User: The target is a DUF2007 domain-containing protein from Thermoplasmata, possibly just one domain of it: MVYAIFRIEPSNAAKINDVLKDELANRQSVLTRDAGSLGMDGNALYFKVEGSEQGVERAAEILKENGGGVKMPESEAAAINRKIIEEEENAADGMGMIFG
The starting binder is a nanobody, numbered sequentially along its chain: QVQLVESGGGSVQAGGSLRLSCAASGNINSFLFMGWFRQGPGKEREGVASIFISRGRTYYTDSVKGRFTISQDNAKNTIYLQMNSLKPEDTAMYFCAGQDNYGPGSSGREGFDYWGRGTQVTVSS

This is the structural model for those sequences.
């Protein structure tokens, strides 16, 4: 499994929908977080796509073609991904509390 | 807005089996978690099972472990609850629920914002 993270300016948020409509890209795991929810400055959105190389590349092609967002460099993406994983593990811990 | 529609409820004798389905009107890969909750007569709504959609990790309340199985079919945008060895205590309205992956982030149990209308399961002795 591979992933990519895209920085999306709020004025371009609707362009994420082109990824969600594509039959290959929409089979991948997707999420969006705003900068504030990740403890970051600014008002950008961060869009993560995770799955097959082909699916992640398809998402990147769509956002490049429609001008919707900028694929983040590897080191910056890794830092954001750690914050996302931390949120997911916190939610998973809550599932254990809810379901026993 | 994504809608969740449950089906497969009904009446069955104790020891029997039922399979519940929850069809989403949109892509379930946009959910962090999906799951099943139930509410019995005069009781509070309780969690039954959930699944971490992107990881396939499953969670069960103790009273259903070994008897119930949650699963997903991403191609059909559907989750299932296979209920085996049913007991009268399993009688309840069963609800499908989802916690989405969008927006400012919702964590923990209060993050389930999408709910179906429910399907009744009745288990007679």
């Amino acid at each position: 499994m591979v992933y990519a993270i895209f920085r999306i300016e709020p004025s371009n948020a609707a362009k994420i929908n082109d990824v969600l409509k594509d039959e290959l890209a929409n089979r991948q795991s997707v999420l969006t977080r705003d900068a504030g929810s990740l403890g970051m400055d600014g008002n950008a959105l961060y869009f993560k796509v995770e799955g097959s190389e082909q699916g992640v590349e398809r998402a990147a092609e769509i956002l490049k073609e429609n001008g919707g967002g900028v694929k983040m460099p590897e080191s910056e993406a890794a830092a954001i991904n750690r914050k996302i994983i931390e949120e997911e593990e916190n939610a998973a811990d809550g599932m254990g509390m809810i379901f026993g | 807005q994504v809608q969740l529609v449950e089906s497969g409820g009904g009446s069955v004798q104790a020891g029997g089996s039922l399979r519940l389905s929850c069809a989403a009107s949109g892509n379930i890969n946009s959910f962090l978690f999906m799951g099943w909750f139930r509410q019995g007569p005069g009781k509070e709504r309780e969690g039954v099972a959930s699944i971490f959609i992107s990881r396939g990790r499953t969670y069960y309340t103790d009273s259903v472990k070994g008897r119930f199985t949650i699963s997903q079919d991403n191609a059909k945008n559907t989750i299932y609850l296979q209920m085996n060895s049913l007991k009268p205590e399993d009688t309840a309205m069963y609800f499908c629920a989802g916690q989405d992956n969008y927006g400012p982030g919702s964590s923990g149990r209060e993050g389930f914002d999408y709910w179906g209308r429910g399907t009744q399961v009745t288990v007679s002795s």
Where do they meet?

Model: The nanobody covers a helical stretch of the target, including Ala91, Ala92, Met95 and Phe99, and neighboring strands carrying Val30 to Arg33 and Glu50. All structures and binding effects here come from computation, not measurement.

User: What does S54A+R55L do? In CDR2, Ser54 grazes the target's Ser29, while Arg55 forms salt bridges with its Glu50 and Glu88, near its Lys48.

Model: The predicted effect is negative, and the mutant has no reliable pose. Leucine cannot pair with glutamates, a plausible cost, though the two edits are not separated.

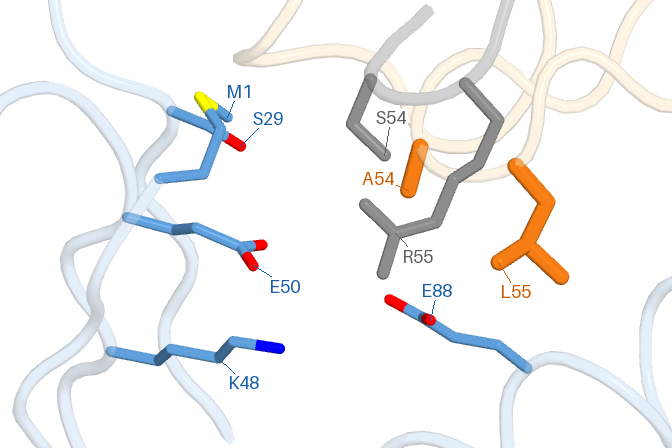
S54A+R55L near target Ser29, Lys48, Glu50 and Glu88, with old side chains gray, new ones orange and target residues blue. Only one of the repeated predictions is pictured each time, with dashes for its possible hydrogen bonds; a bond that most other predictions lack is treated as absent in the text.

User: And F112W? Phe112 in CDR3 rests against the target's Met95.

Model: Computed binding is about level. Tryptophan also reaches the target's Phe99, but binder Arg57 and Arg109 lose contacts, perhaps cancelling the gain.

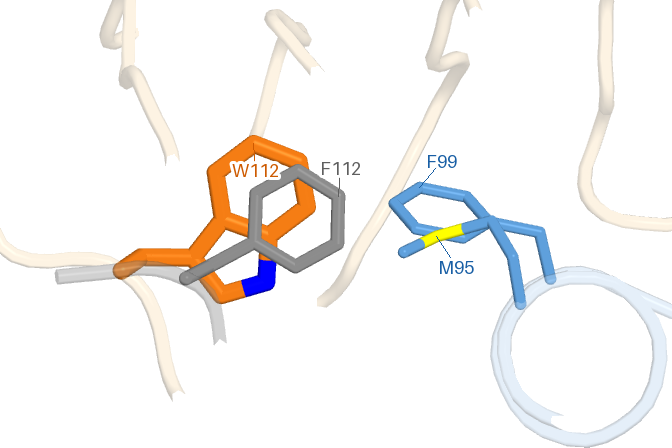
F112W beside target Met95 and Phe99.

User: How about F33S+Y59R? Phe33 in CDR1 touches the target's Ala91, Ala92 and Met95; Tyr59 in CDR2 covers its Ala92, Met95 and Phe99.

Model: This mutant comes out behind in the prediction, with an uncertain placement. Polar side chains probably suit this greasy surface poorly, but either edit could be responsible.

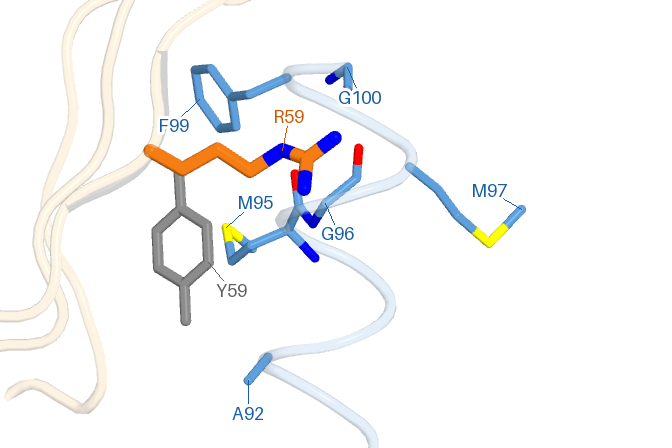
Y59R laid onto the earlier pose, near target Ala92, Met95 and Phe99.

User: What about G108A? Gly108 in CDR3 skims the target's Ala91, Gly94, Met95 and Ile98.

Model: The prediction hardly moves. No dependable pose emerges, so contacts cannot explain the result.

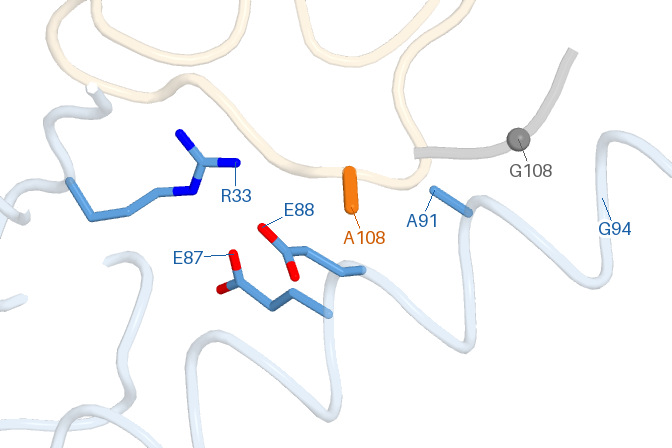
G108A laid onto the earlier pose, near target Ala91 and Gly94.

User: R55P+R57F replaces Arg55, paired with the target's Glu50 and Glu88, and Arg57, paired with its Glu89. What happens?

Model: Computed binding goes down, and the pose is unresolved. Neither replacement can form salt bridges, and proline may also distort CDR2. The starting design remains the running best.

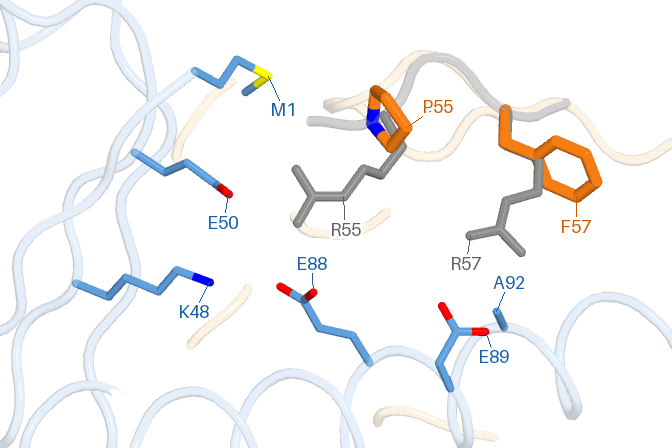
R55P+R57F laid onto the earlier pose, near target Glu50, Glu88 and Glu89.

User: And F52L+D100V? Phe52 in CDR2 lies against the target's Glu88 and Ala92; Asp100 in CDR3 has no steady partner.

Model: The predicted effect is strongly positive, making this the running best. The pose shifts: Leu52 only brushes the target's Glu88, and Val100's backbone hydrogen-bonds to its Arg33. Binder Asn27 leaves the target's Asn26 for Asn17 and Leu20, and binder Asn29 meets its Val30, while binder Phe37 and Arg57 lose contacts. A smaller side chain and one less charge may let the loops settle differently, but neither edit can be credited alone.

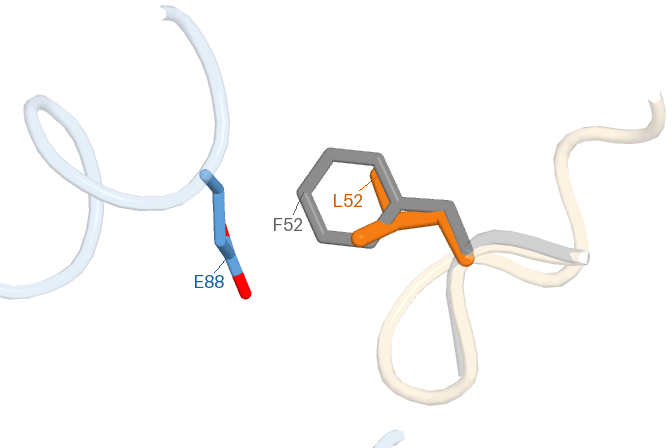
F52L near target Glu88, with the old binder laid onto the new pose.

User: What of S30Y+S50V? Ser30 in CDR1 makes a backbone hydrogen bond to the target's Arg33, and Ser50 in CDR2 touches its Phe99.

Model: The mutant comes out roughly even in the prediction. Tyr30 keeps that bond and adds the target's Thr32, and Val50 adds its Met95, but extra contact brings no clear benefit.

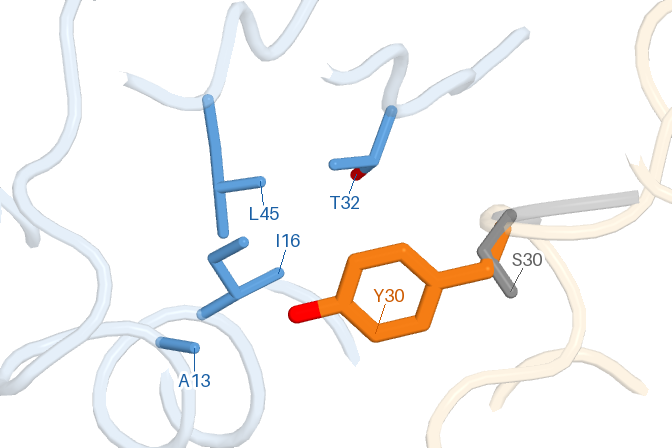
S30Y near target Ala13, Ile16, Thr32 and Leu45.

User: And N29L+S50D? Asn29 in CDR1 touches the target's Val30 and hydrogen-bonds to its Thr32 through both backbone and side chain. Ser50 still meets its Phe99.

Model: Computed binding goes down. Leu29 gains the target's Leu20 and Leu31 but loses the side-chain bond, and binder Asn27 loses its contacts. Asp50 puts a charge against the target's Met95 and Phe99. Either change could hurt.

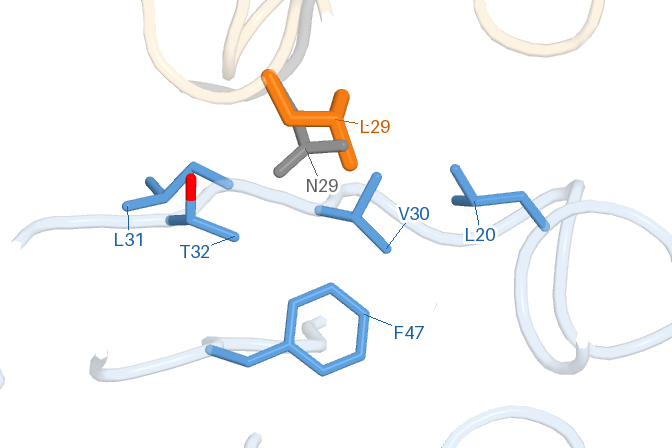
N29L near target Leu20, Val30, Leu31 and Thr32.

User: How does N27Y+Y59D fare? Asn27 hydrogen-bonds to the target's Asn17 and touches its Leu20; Tyr59 spans its Ala92, Met95, Gly96 and Phe99.

Model: It comes out far behind in the prediction, without a trustworthy pose. Tyrosine may be too bulky at 27, and aspartate is a poor chemical match for the nonpolar patch facing 59.

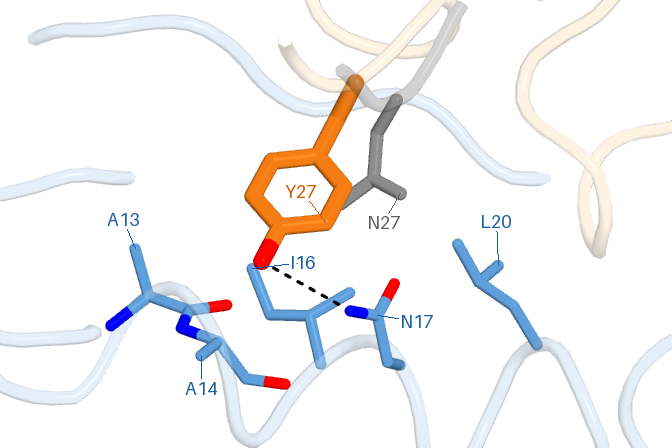
N27Y near target Ile16, Asn17 and Leu20.

User: What about F33G alone? Phe33 sits on the target's Ala91, Ala92 and Met95.

Model: The predicted effect is positive, and the edit joins the running best. Gly33 hardly reaches the target's Met95, but binder Leu32 gains its Ala91 and framework Phe37 gains its Ile98 and Phe99. Removing the ring probably lets the helix nestle closer. That suggests the earlier F33S+Y59R suffered from arginine, though serine is not tested alone.

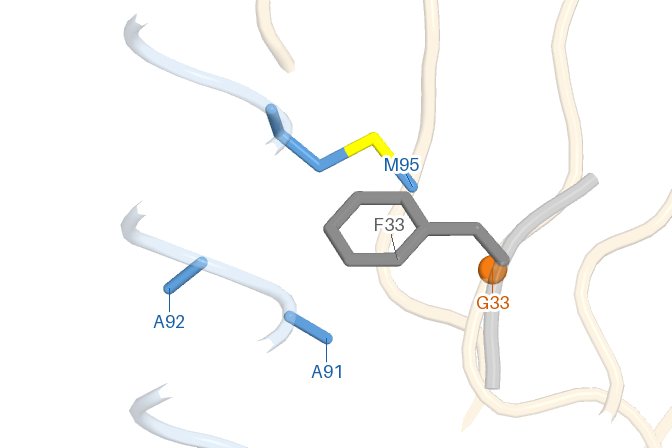
F33G near target Ala91, Ala92 and Met95.

User: And N29F+L32Q? Asn29 holds the target's Val30 and Thr32, while Leu32 in CDR1 lies among its Leu31, Arg33, Glu87 and Ala91.

Model: Computed binding goes down sharply. Gln32 adds hydrogen bonds to the target's Arg33 and Glu87, and Phe29 reaches its Leu20. However, the side-chain bond to its Thr32 disappears, as do the hydrogen bonds of binder Asn27 and Val100. The new bonds apparently cannot replace the old network.

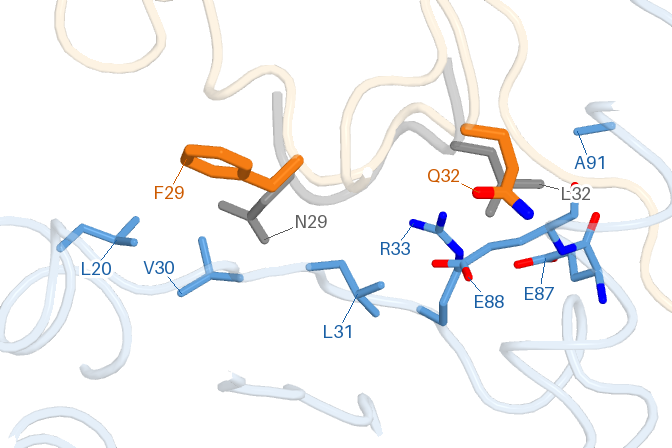
N29F+L32Q near target Leu20, Val30, Arg33, Glu87 and Ala91.

User: What does R109I do? Arg109 in CDR3 now has no steady target contact.

Model: The predicted effect is negative. Ile109 grazes the target's Ile98, which binder Phe112 now touches too. These contacts do not explain the drop.

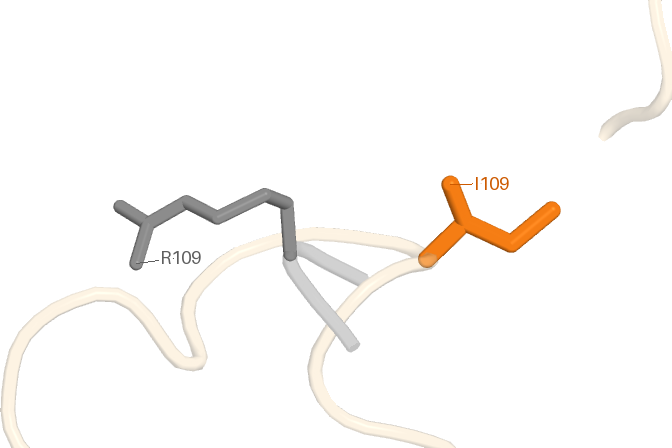
R109I with the old binder laid onto the new pose and no target residue close enough to draw.

User: How about L52Y+V100I? Leu52 now contacts the target's Ala91, Ala92 and Met95, and Val100's backbone bonds to its Arg33.

Model: The mutant comes out well behind in the prediction and has no settled pose. Both side chains grow, so crowding is possible, especially from a ring returning to 52.

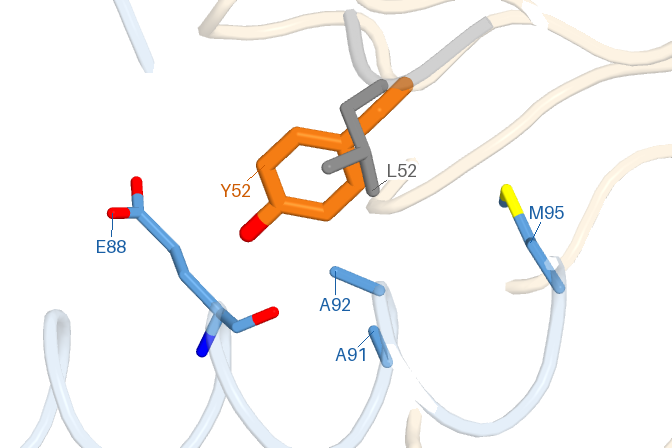
L52Y near target Glu88, Ala91, Ala92 and Met95.

User: And Y59K+V100I? Tyr59 covers the target's Ala92, Met95, Gly96 and Phe99, with Val100 bonded as before.

Model: The predicted effect is strongly negative. Ile100 keeps the backbone bond, but Lys59 retains only the target's Gly96, and binder Leu52 loses its helix contacts. Losing the aromatic cover is a likely cause, although V100I appears in both of these mutants and may contribute.

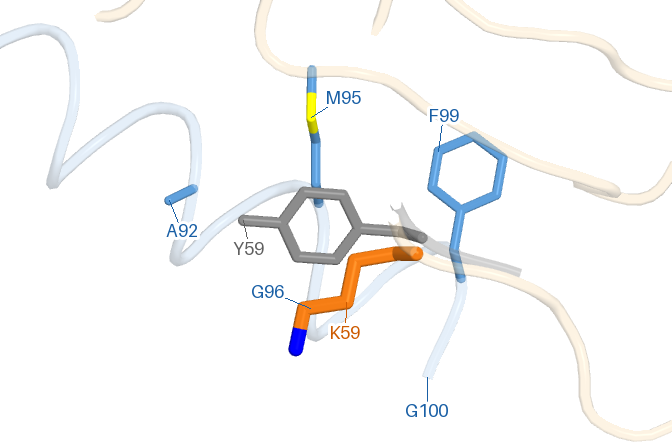
Y59K near target Ala92, Met95, Gly96 and Phe99.

User: What about N29Y+N101Q? Asn29 engages the target's Val30 and Thr32, and Asn101 in CDR3 hydrogen-bonds to its Ser37.

Model: Computed binding goes down. Tyr29 adds the target's Ile16 and Leu20 but lacks the side-chain bond to its Thr32, and binder Asn27 lets go. Gln101 only skims the target's Arg33 and Ser37. Asparagine's short reach may suit both spots.

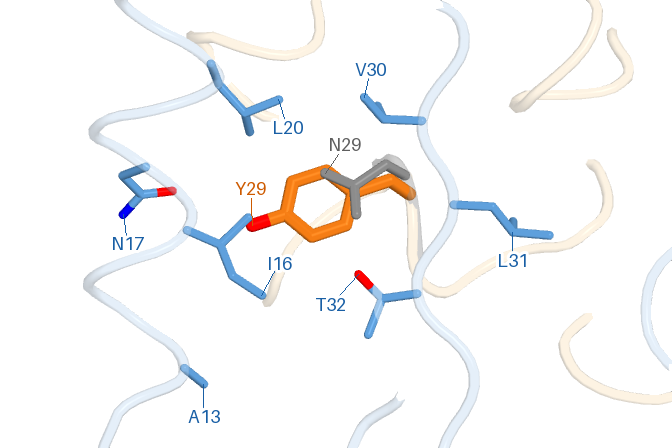
N29Y near target Ile16, Leu20, Val30 and Thr32.

User: And S30F? Ser30 contributes its backbone bond to the target's Arg33.

Model: Predicted binding is essentially unchanged. Phe30 keeps the bond and touches the target's Thr32 and Leu45. As with tyrosine, the backbone seems to matter more here than the side chain.

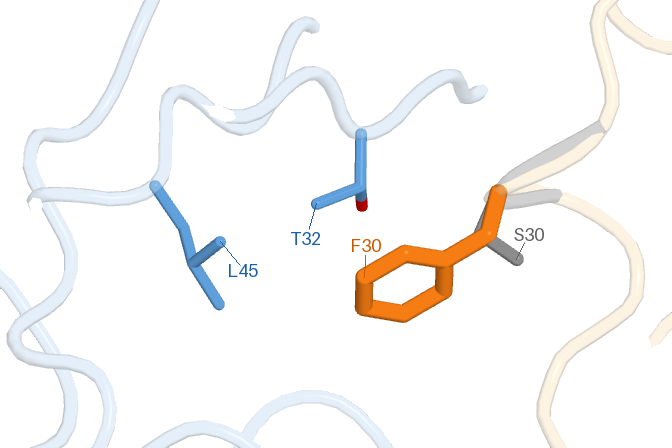
S30F beside target Thr32 and Leu45.

User: How does S50L+R55N turn out? Ser50 touches the target's Met95 and Phe99, and Arg55 bridges its Glu50 and Glu88.

Model: It falls far behind in the prediction. Asn55 loses both salt bridges and just grazes the target's Ser29. Leu50 keeps serine's partners, but binder Phe37 loses contact with the target's Phe99 and binder Thr61 loses its backbone bond to it. Lost charge pairing and crowding could both contribute.

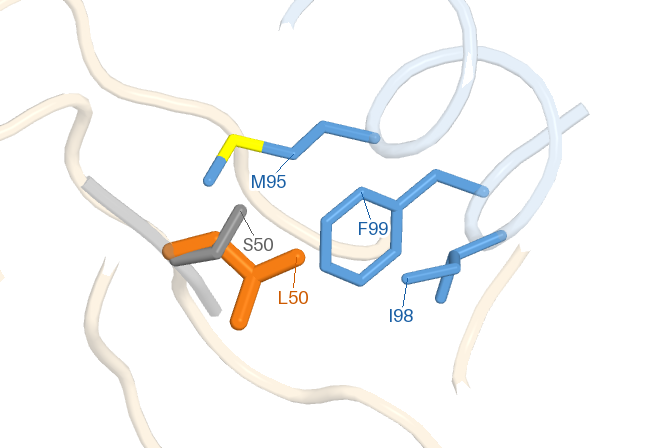
S50L near target Met95, Ile98 and Phe99.

User: And G56D+Y59W? Gly56 in CDR2 has no steady contact, while Tyr59 lies over the target's Ala92, Met95, Gly96 and Phe99.

Model: Computed binding goes up, and both edits enter the running best. Trp59 covers the target's Ala92, Met95 and Phe99, and binder Tyr102 gains its Ala91, though binder Leu52 loses its helix contacts. The broader ring plausibly suits this nonpolar patch. Asp56 has no steady partner, but an indirect contribution cannot be excluded.

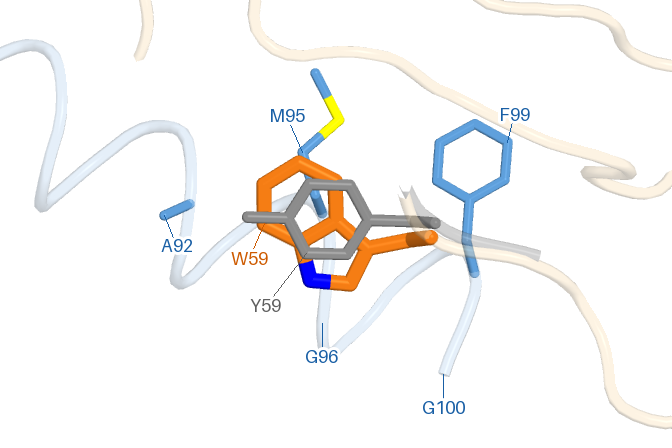
Y59W near target Ala92, Met95, Gly96 and Phe99.

User: What does N29R do? Asn29 still touches the target's Val30 and bonds to its Thr32.

Model: The predicted effect is large and negative. Arg29 keeps only the Val30 contact, and binder Asn27 loses the target's Asn17 and Leu20. Every replacement at 29 breaks the side-chain bond to Thr32 and the neighboring bond to Asn17, suggesting that asparagine organizes this part of CDR1.

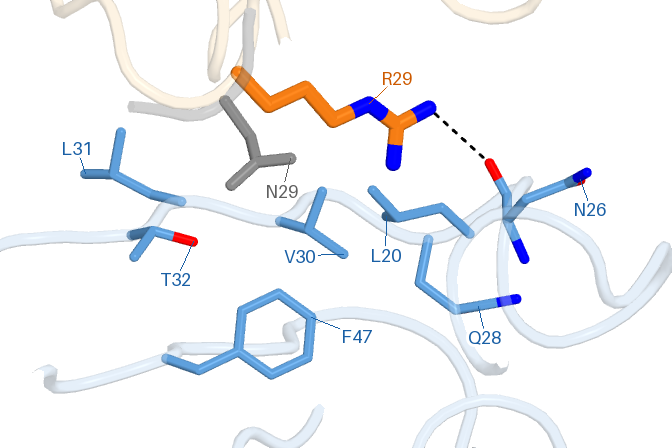
N29R near target Leu20, Val30 and Thr32.

User: Which design is best overall?

Model: The one carrying F33G+F52L+G56D+Y59W+D100V, which comes out far ahead of the start in the prediction and has a confidently modelled interface: QVQLVESGGGSVQAGGSLRLSCAASGNINSFLGMGWFRQGPGKEREGVASILISRDRTWYTDSVKGRFTISQDNAKNTIYLQMNSLKPEDTAMYFCAGQVNYGPGSSGREGFDYWGRGTQVTVSS

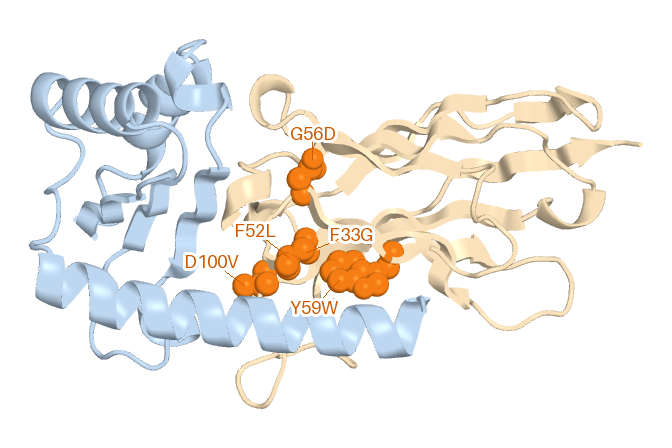
The final complex, with the target pale blue, the binder pale orange and side chains differing from the start as orange spheres.

User: So what does this target want from a binder?

Model: The predictions favor nonpolar cover for the target's helix around Ala92, Met95, Ile98 and Phe99. The binder supplies it with an aromatic at 59, plus Phe37 and Phe112, while glycine at 33 appears to leave the helix room. Leucine at 52 and valine at 100 are favored as a pair.

Elsewhere, the predictions favor well-placed polar groups: binder Asn27 for the target's Asn17, Asn29 for its Thr32, Asn101 for its Arg33 and Ser37, and Arg55 for its Glu50 and Glu88. Position 30 tolerates aromatic rings and 112 tolerates tryptophan, without predicted gain.

They disfavor arginine at 29 and isoleucine at 109. On the weaker evidence of paired edits, they also disfavor bulky nonpolar residues at 29, charge at 59, removing Arg55, and enlarging 52 and 100 together. Added contact tends not to pay when it disturbs the existing hydrogen bonds.